# Designing an antibody Fv against a MazG domain protein

The target is a MazG nucleotide pyrophosphohydrolase domain protein: MNNCEVYKLAMEKYGESHQMTVAVEELSELQKEVCKYQRGENSKQEMAEEIADVEIMLEQMKQHFGFGSLVELYKQGKVNRLKERMEL

The starting antibody Fv is: VH: EVQLVESGGGVVQPGGSLRLSCAASGFTLSVYVMHWVRQAPGKGLEWVSVIFPIHGDTYYADSVKGRFSISRDDSKNSLYLQMNSLRTEDTALYYCAKLTVEDSEEETGPIYYMDVWGQGTTVTVSS VL: QSVLTQPPSASGTPGQRVTISCSGSSSNIGSFSVNWYQQLPGTAPKLLIYSNNKRPSGVPDRFSGSKSGTSASLAISGLQSEDEADYYCAAYDLARNNVFGGGTKLTVL

Predicted complex (target, then binder):
């Protein structure tokens, strides 16, 4: 069973409202780990774990709402704008 | 100077396979969003597939999903469309196209358009 | 059936103004910008209008575009014989990615 099928089953089992709440929770955990890093409390492995948790929830949202391609278009435009600001 | 040149079209039987190529010159293909668009004889334009540069994500029209695969080879500056399980309704002129994407200062959402097109390669699926 | 609806044909005489409509929905034109492509007989499509109303370099200012709600329009003023072509509207669609209109064959009488 690939990740796409797992994410579909998870959304079906727990529902949109629950999974969006979990996404907010994972974002809050990542915020906490970033704050710890800024205070010199080195937790790079813990930051990486929370990044992974956030990425999994973002992927579920993109798949559920069907806007993965739209997100990629936005990302391409924003990266191009970043290149222009940096004179690359 | 900026060009896209498609090749690999031909006549195949239903259920057959064909691989289309699109060679780019005058720009680096791998940093742009690239599309395949087709046009059946006497019909309009139909989007087929896209490949994105950042992570290589791919998307397909429902009519070809599971049968067609878009890819690129950066060393050859080329785009490909692998077509399997071909049907008579896949008969068309196939274009590759470069999408330009800009971030808008004044509008919600990105500005995007297919600004470079090849001349197409013909695929005929008949028994 | 194409996702975006265009009239199958349009016509005018040299010097006249012609409009070509494009009707969509909230999932495409209502949410995203509209592009227009010109296809001369026997040639590949060429970008004519992008971002609803912008012209790329080399496109005469007698071509103009507009969008209102879920509909878009291409206007051609000062119609010329070389404007005889097929015209396609296009937009992103939330469910279908890129979508095109069915095309409008413009005849210059």
């Amino acid at each position: 069973m690939n990740n796409c099928e797992v994410y579909k089953l998870a959304m079906e089992k727990y529902g949109e409202s629950h999974q969006m709440t979990v996404a907010v929770e994972e974002l809050s955990e990542l915020q906490k780990e970033v704050c710890k890093y800024q205070r010199g409390e080195n937790s790079k492995q813990e930051m990486a774990e929370e990044i992974a948790d956030v990425e999994i929830m973002l992927e579920q949202m993109k798949q559920h709402f069907g806007f993965g391609s739209l997100v990629e278009l936005y990302k391409q435009g924003k990266v191009n704008r970043l290149k222009e600001r940096m004179e690359l | 100077e900026v060009q896209l040149v498609e090749s690999g079209g031909g006549v195949v039987q239903p259920g057959g396979s064909l691989r289309l190529s699109c060679a780019a010159s005058g720009f680096t293909l791998s940093v742009y969003v690239m599309h395949w668009v087709r046009q059946a004889p006497g019909k309009g334009l139909e989007w087929v597939s896209v490949i994105f540069p950042i992570h290589g994500d791919t998307y397909y029209a429902d009519s070809v999903k599971g049968r067609f695969s878009i890819s690129r080879d950066d060393s050859k500056n080329s785009l490909y469309l692998q077509m399997n399980s071909l049907r008579t309704e896949d008969t068309a002129l196939y274009y590759c196209a470069k999408l330009t994407v800009e971030d808008s200062e004044e509008e919600t959402g990105p500005i995007y358009y297919m600004d470079v097109w090849g001349q197409g390669t013909t695929v005929t699926v008949s028994s | 059936q194409s996702v975006l609806t265009q009239p199958p044909s349009a016509s005018g005489t040299p010097g006249q103004r012609v409009t070509i409509s494009c009707s969509g929905s909230s999932s495409n034109i209502g949410s995203f910008s509209v592009n227009w492509y010109q296809q001369l007989p026997g040639t590949a499509p060429k970008l004519l209008i992008y971002s609803n109303n912008k012209r790329p370099s080399g496109v005469p200012d007698r071509f103009s575009g507009s969008k209102s709600g879920t509909s878009a329009s291409l206007a051609i003023s000062g119609l010329q014989s070389e404007d005889e072509a097929d015209y396609y509207c296009a937009a992103y669609d939330l469910a279908r990615n890129n979508v095109f209109g069915g095309g409008t064959k413009l005849t210059v009488l």

The site is a mostly helical stretch of the target, from about F65 to R81. At the start, the light chain sits over S69 and L70, CDR-H2 lies along E72, L73 and Q76, and CDR-H3 reaches the basic K78 and R81. Binder residues are always marked heavy or light, unmarked residues are the target's, and numbering is sequential along each chain. All structures and binding effects here come from computation, not measurement.

1. What does heavy P53->Y + heavy D57->N + heavy D103->S + heavy P110->S do to the starting design? Predicted affinity falls, so the start remains the running best. In CDR-H3, heavy D103 forms salt bridges with K78 and R81, and heavy P110 rests on L73 and Y74. Serines would give up that charge and some nonpolar surface, but the variant cannot be placed reliably, and the CDR-H2 mutations may share the blame.

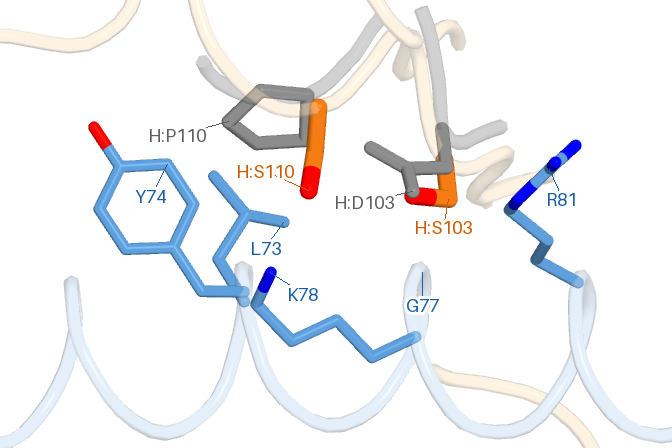
Heavy D103->S + heavy P110->S near L73, Y74, K78 and R81, with old side chains gray, new ones orange and target residues blue. In every panel, a dashed line is a polar contact in that particular model; the description keeps to bonds found in a majority of the models.

2. How does heavy V31->T + heavy P53->T + heavy Y59->H + light F32->V fare? It is predicted to destabilize the complex. Heavy Y59 in CDR-H2 lies against G68 and S69 and hydrogen-bonds to the S69 backbone, while light F32 in CDR-L1 covers L70. Smaller side chains may fall short of these partners, though the new pose is too uncertain to tell.

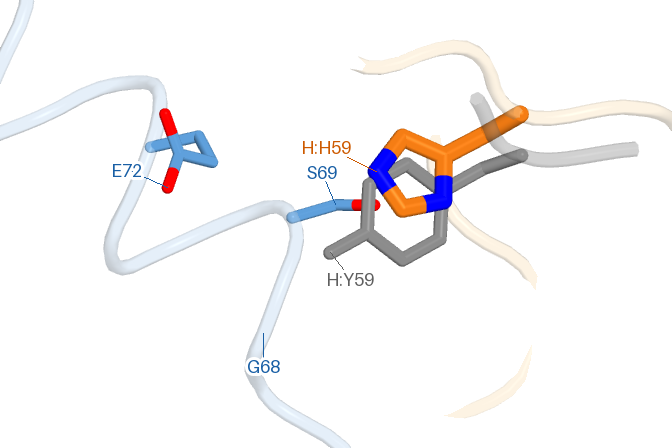
Heavy Y59->H beside G68, S69 and E72.

3. What about heavy P110->I alone? Predicted affinity is about unchanged, and proline stays. Isoleucine meets L73 and Y74 just as proline does, which suggests that this spot needs nonpolar contact more than proline's rigid backbone.

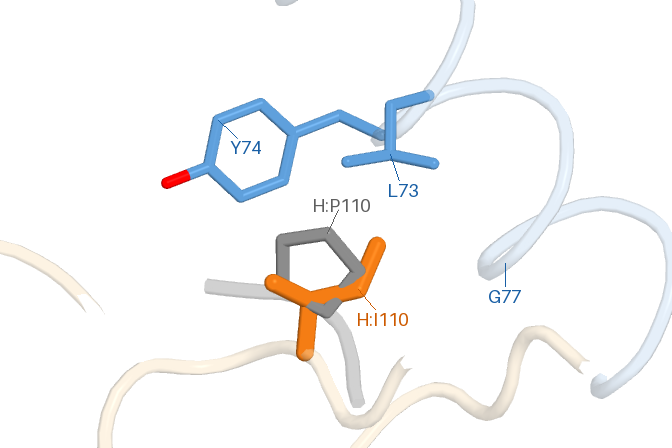
Heavy P110->I with L73, Y74 and G77.

4. What follows from heavy V33->T + heavy Y59->N + heavy S104->G + heavy G109->V? Predicted affinity decreases. Heavy V33 in CDR-H1 originally leans on Q76, while heavy S104 and heavy G109 only graze the target. Losing the heavy Y59 ring is a plausible cost, but no dependable pose confirms it.

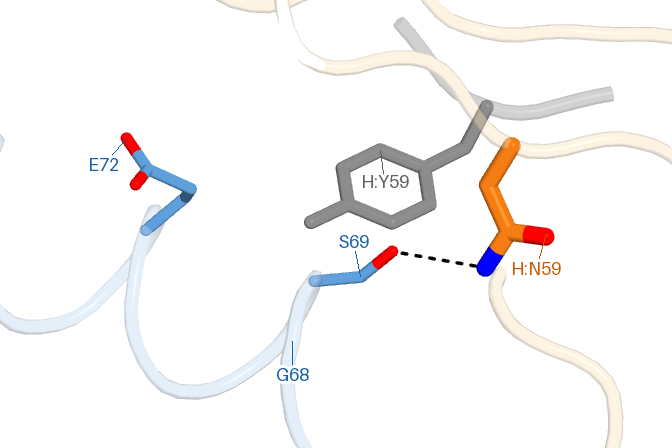
Heavy Y59->N near G68, S69 and E72.

5. Where does heavy Y59->E + heavy V101->A + light F32->R + light Y92->N lead? Predicted affinity falls sharply, with no clear binding mode. In the running best, heavy V101 contacts Q76, and light Y92 in CDR-L3 spans S69, L70 and L73 and hydrogen-bonds to the L70 backbone. Replacing the aromatic rings with charged or polar groups probably strips the cover from this patch.

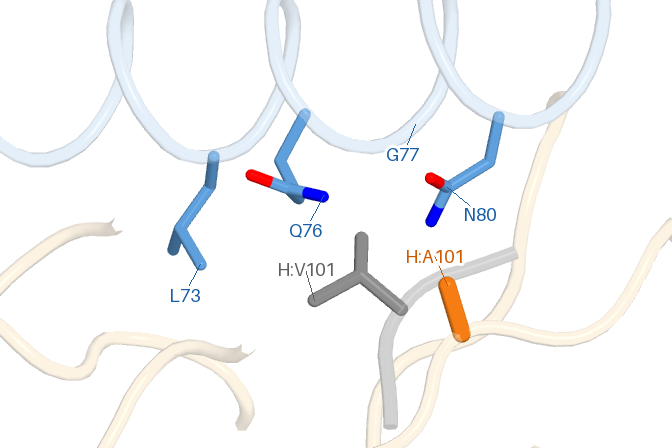
Heavy V101->A, laid onto the earlier design's pose, with L73, Q76, G77 and N80.

6. What happens with just light Y92->H? Predicted affinity holds roughly steady, and tyrosine is retained. Histidine keeps the packing against L70 but loses the backbone hydrogen bond and the contacts with S69 and L73. A flat ring against L70 may be enough in this design.

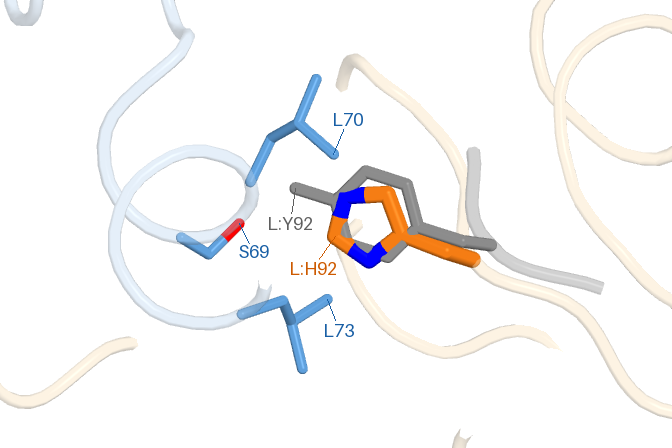
Light Y92->H beside S69, L70 and L73.

7. And light N97->S, in the same loop? There is little change in predicted affinity, so asparagine stays. The shorter serine trades a hydrogen bond to S69 for a glancing contact, while heavy V33 loses Q76 and heavy I54 loses K75. These interactions appear dispensable here.

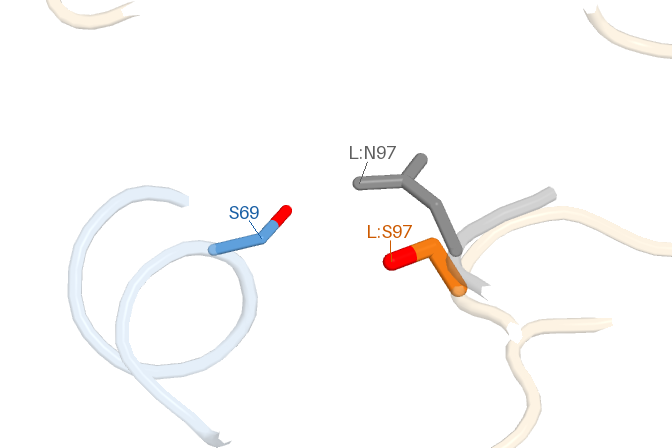
Light N97->S next to S69.

8. What does light N98->W bring? It is predicted to stabilize the complex and becomes the running best. The asparagine in CDR-L3 has no lasting contact with the target, whereas tryptophan reaches L73. A broad indole against a leucine likely buries more hydrophobic surface, and the gain comes even though heavy I54 lets go of K75.

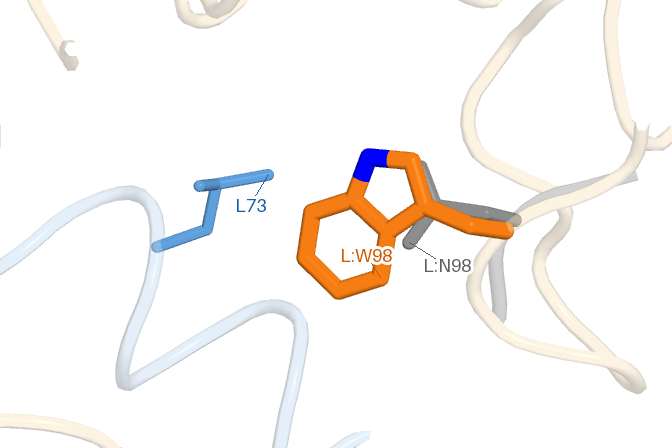
Light N98->W with L73.

9. How does this new design respond to heavy Y59->L + heavy V101->P + heavy D103->G + heavy E105->D? Predicted affinity decreases greatly. The backbone of heavy V101 hydrogen-bonds to N80, an arrangement proline could disturb, and glycine cannot replace the salt bridges of heavy D103. The heavy Y59 ring also goes. Without a trustworthy pose, each is only a suspect.

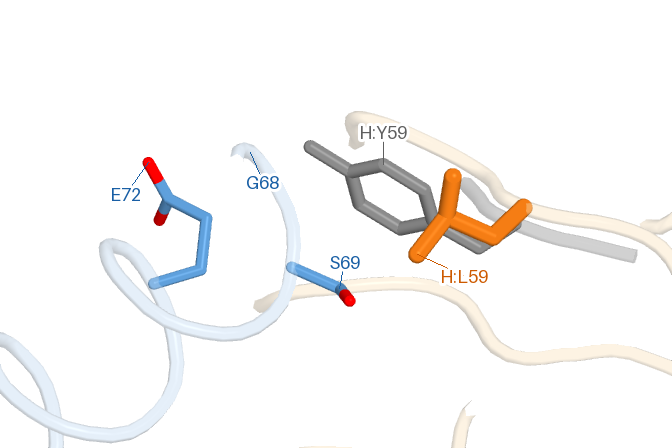
Heavy Y59->L, laid onto the earlier design's pose, near G68, S69 and E72.

10. What comes of heavy V101->L + heavy E102->D + light F32->K + light W98->S? The set is predicted to destabilize the complex severely. The binder shifts: heavy position 101 moves from L73 and Q76 to S69 and L70, and light position 32 moves from L70 to Q76. The tryptophan's contact with L73 disappears, as does the salt bridge from heavy D103 to R81. No single mutation can be tied to the rearrangement.

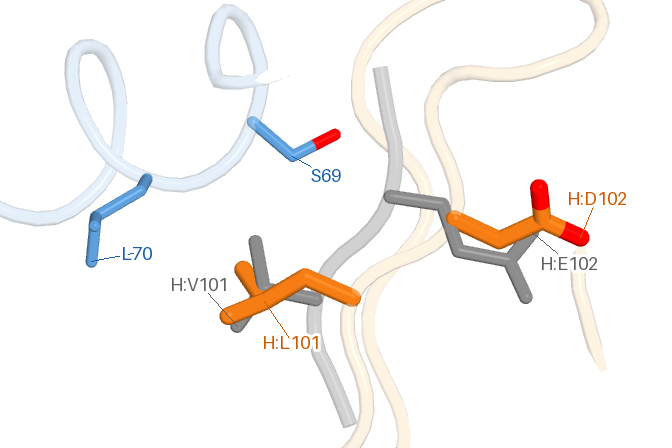
Heavy V101->L + heavy E102->D near S69 and L70, with the old binder laid onto the new pose.

11. Which way does light L94->I go? Predicted affinity stays about level, and the mutation is not kept. Leucine in CDR-L3 only brushes G66 and L70, while isoleucine settles against F67 and L70. Closer packing does not always bring a predicted gain.

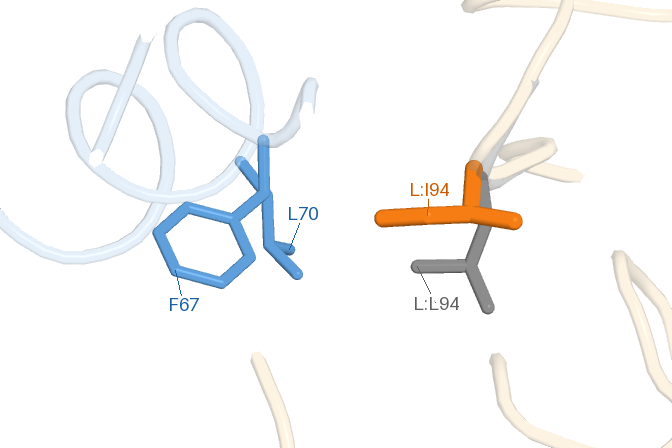
Light L94->I beside F67 and L70.

12. What is the effect of heavy V33->L + heavy F52->N + heavy Y59->L + light L94->V? Predicted affinity falls steeply. Heavy F52 lies across S69, E72 and L73, with heavy Y59 over G68 and S69. Removing both rings probably takes away much of the CDR-H2 binding surface, although the variant's placement is unresolved.

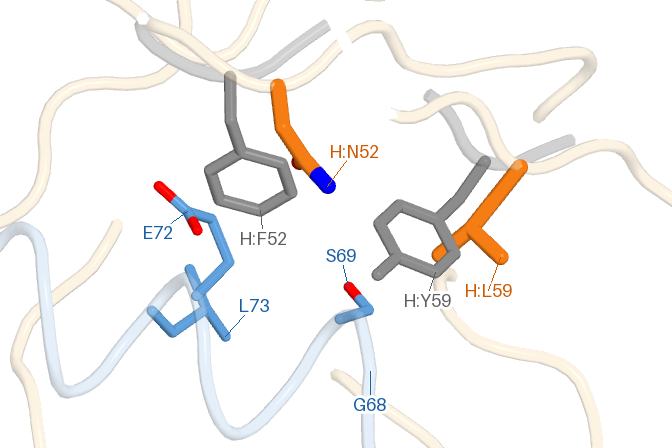
Heavy F52->N + heavy Y59->L with G68, S69, E72 and L73.

13. What should we expect from heavy D57->N + heavy T108->D + light L94->I + light A95->P? Predicted affinity rises, and all four mutations enter the running best. Heavy D57 holds a negative charge close to E72, whereas neutral asparagine hydrogen-bonds to it, and heavy Y59 now packs there too. Light I94 meets F67 and L70, light P95 skims G66, and heavy D108 has no steady partner. Relief of repulsion is a reasonable inference, but heavy D57->N is never tested alone and also belongs to the losing set in trial 1.

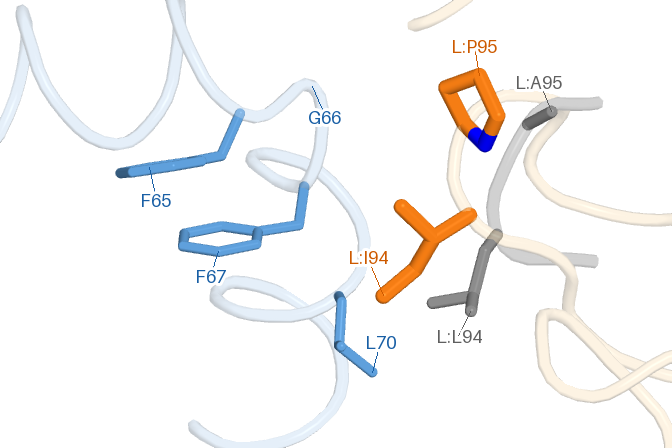
Light L94->I + light A95->P near F65, G66, F67 and L70.

14. How does light Y92->Q compare? Predicted affinity decreases sharply. Glutamine still touches L70 but loses the packing on S69 and the hydrogen bonds to S69 and the L70 backbone. Histidine keeps just as little in trial 6 without penalty, so contacts alone do not explain the difference. Aromatic character may matter, though the surrounding design has also changed.

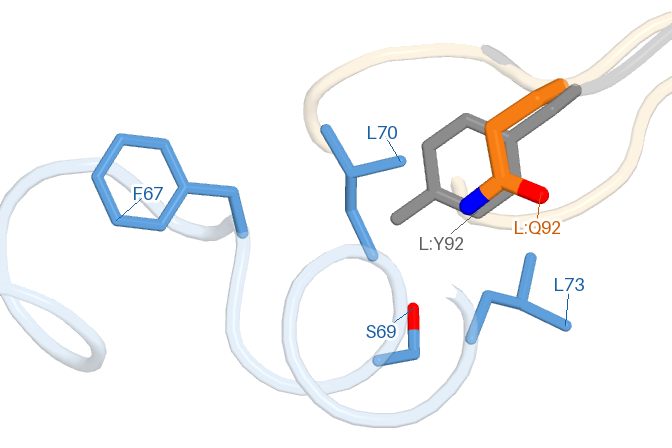
Light Y92->Q with F67, S69, L70 and L73.

15. What about heavy L99->M + heavy E105->D + heavy Y112->Q + light R96->E? Predicted affinity increases, and this set is carried forward. As with the residues they replace, heavy M99 grazes L73, heavy D105 pairs with R81, heavy Q112 rests on L73, and light E96 makes no persistent contact. Light W98 gains packing against S69, but otherwise the contacts offer little explanation.

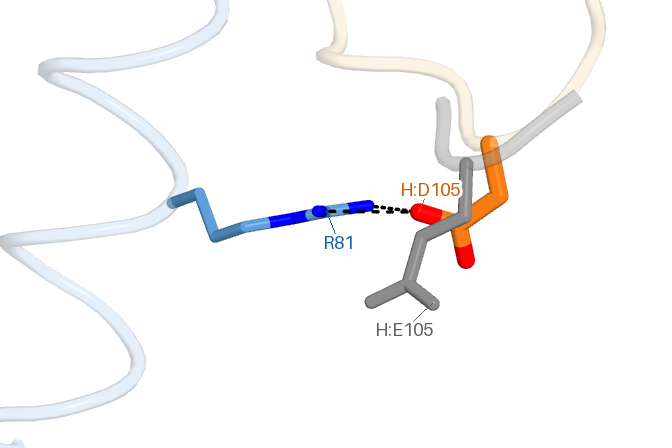
Heavy E105->D next to R81.

16. What does light Y92->R do? It is predicted to destabilize the complex. Arginine preserves the hydrogen bond to S69 and packs against S69 and L70, but loses L73 and the bond to the L70 backbone. Heavy P110 also parts from L70, and light I94 from F67 and L70. A flexible, charged side chain seems to suit this hydrophobic cluster less well than a ring.

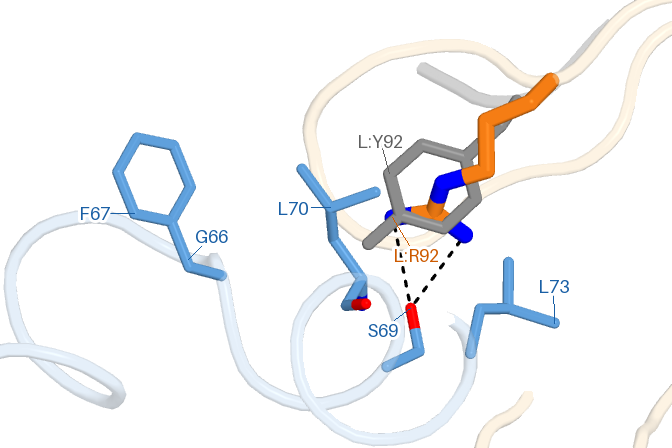
Light Y92->R among G66, F67, S69, L70 and L73.

17. Where does heavy F52->Q + heavy P110->F + light F32->W + light N97->T take us? Predicted affinity falls a long way, and no reliable pose emerges. Heavy P110 and light F32 both contact L70 beforehand, so larger rings might crowd it, while glutamine removes the aromatic face of heavy F52. These effects cannot be separated.

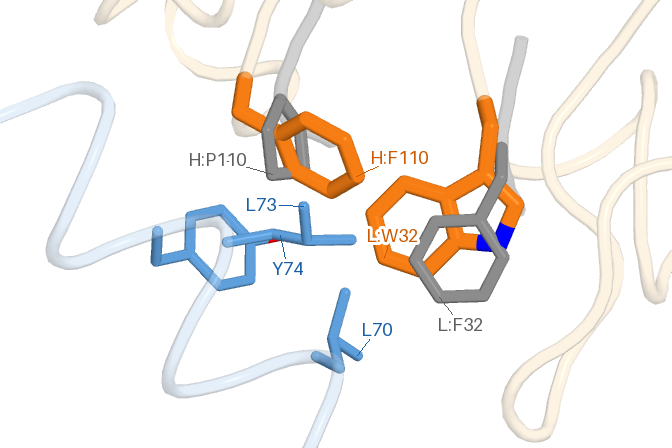
Heavy P110->F + light F32->W near L70, L73 and Y74.

The best design overall, combining the mutations of trials 8, 13 and 15, is: VH: EVQLVESGGGVVQPGGSLRLSCAASGFTLSVYVMHWVRQAPGKGLEWVSVIFPIHGNTYYADSVKGRFSISRDDSKNSLYLQMNSLRTEDTALYYCAKMTVEDSDEEDGPIQYMDVWGQGTTVTVSS VL: QSVLTQPPSASGTPGQRVTISCSGSSSNIGSFSVNWYQQLPGTAPKLLIYSNNKRPSGVPDRFSGSKSGTSASLAISGLQSEDEADYYCAAYDIPENWVFGGGTKLTVL

Its predicted affinity is far above that of the start, and confidence in its modelled interface is moderate.

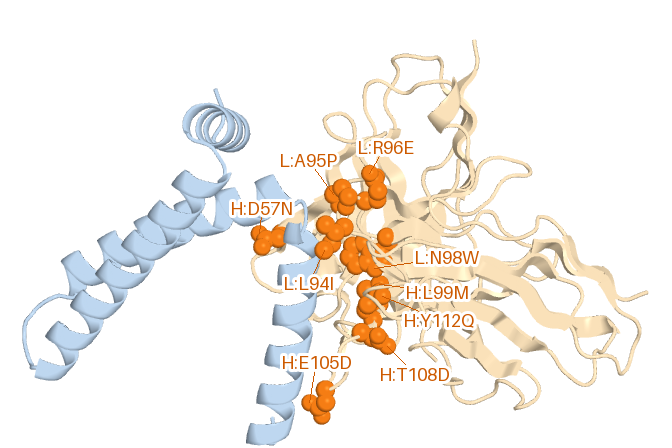
The final complex, with the target pale blue, the binder pale orange and side chains that differ from the start as orange spheres.

So what does this target want from a binder? The predictions favor aromatic and nonpolar cover over S69, L70 and L73. The clearest evidence is for tryptophan at light 98 and a ring at light 92, the latter a tyrosine in the best design. Heavy F52, heavy Y59 and light F32 extend that cover, and either proline or isoleucine serves at heavy 110.

Along the polar part of the helix, they favor a neutral hydrogen-bonding side chain at heavy 57 facing E72, heavy V101 against Q76 with its backbone bonded to N80, and acidic residues at heavy 103 and heavy 105 by the basic K78 and R81 patch. These preferences rest on contacts and grouped mutations, so they are less certain. The predictions argue against glutamine or arginine at light 92, and against sets of mutations that remove the CDR-H2 rings or the charge of heavy D103.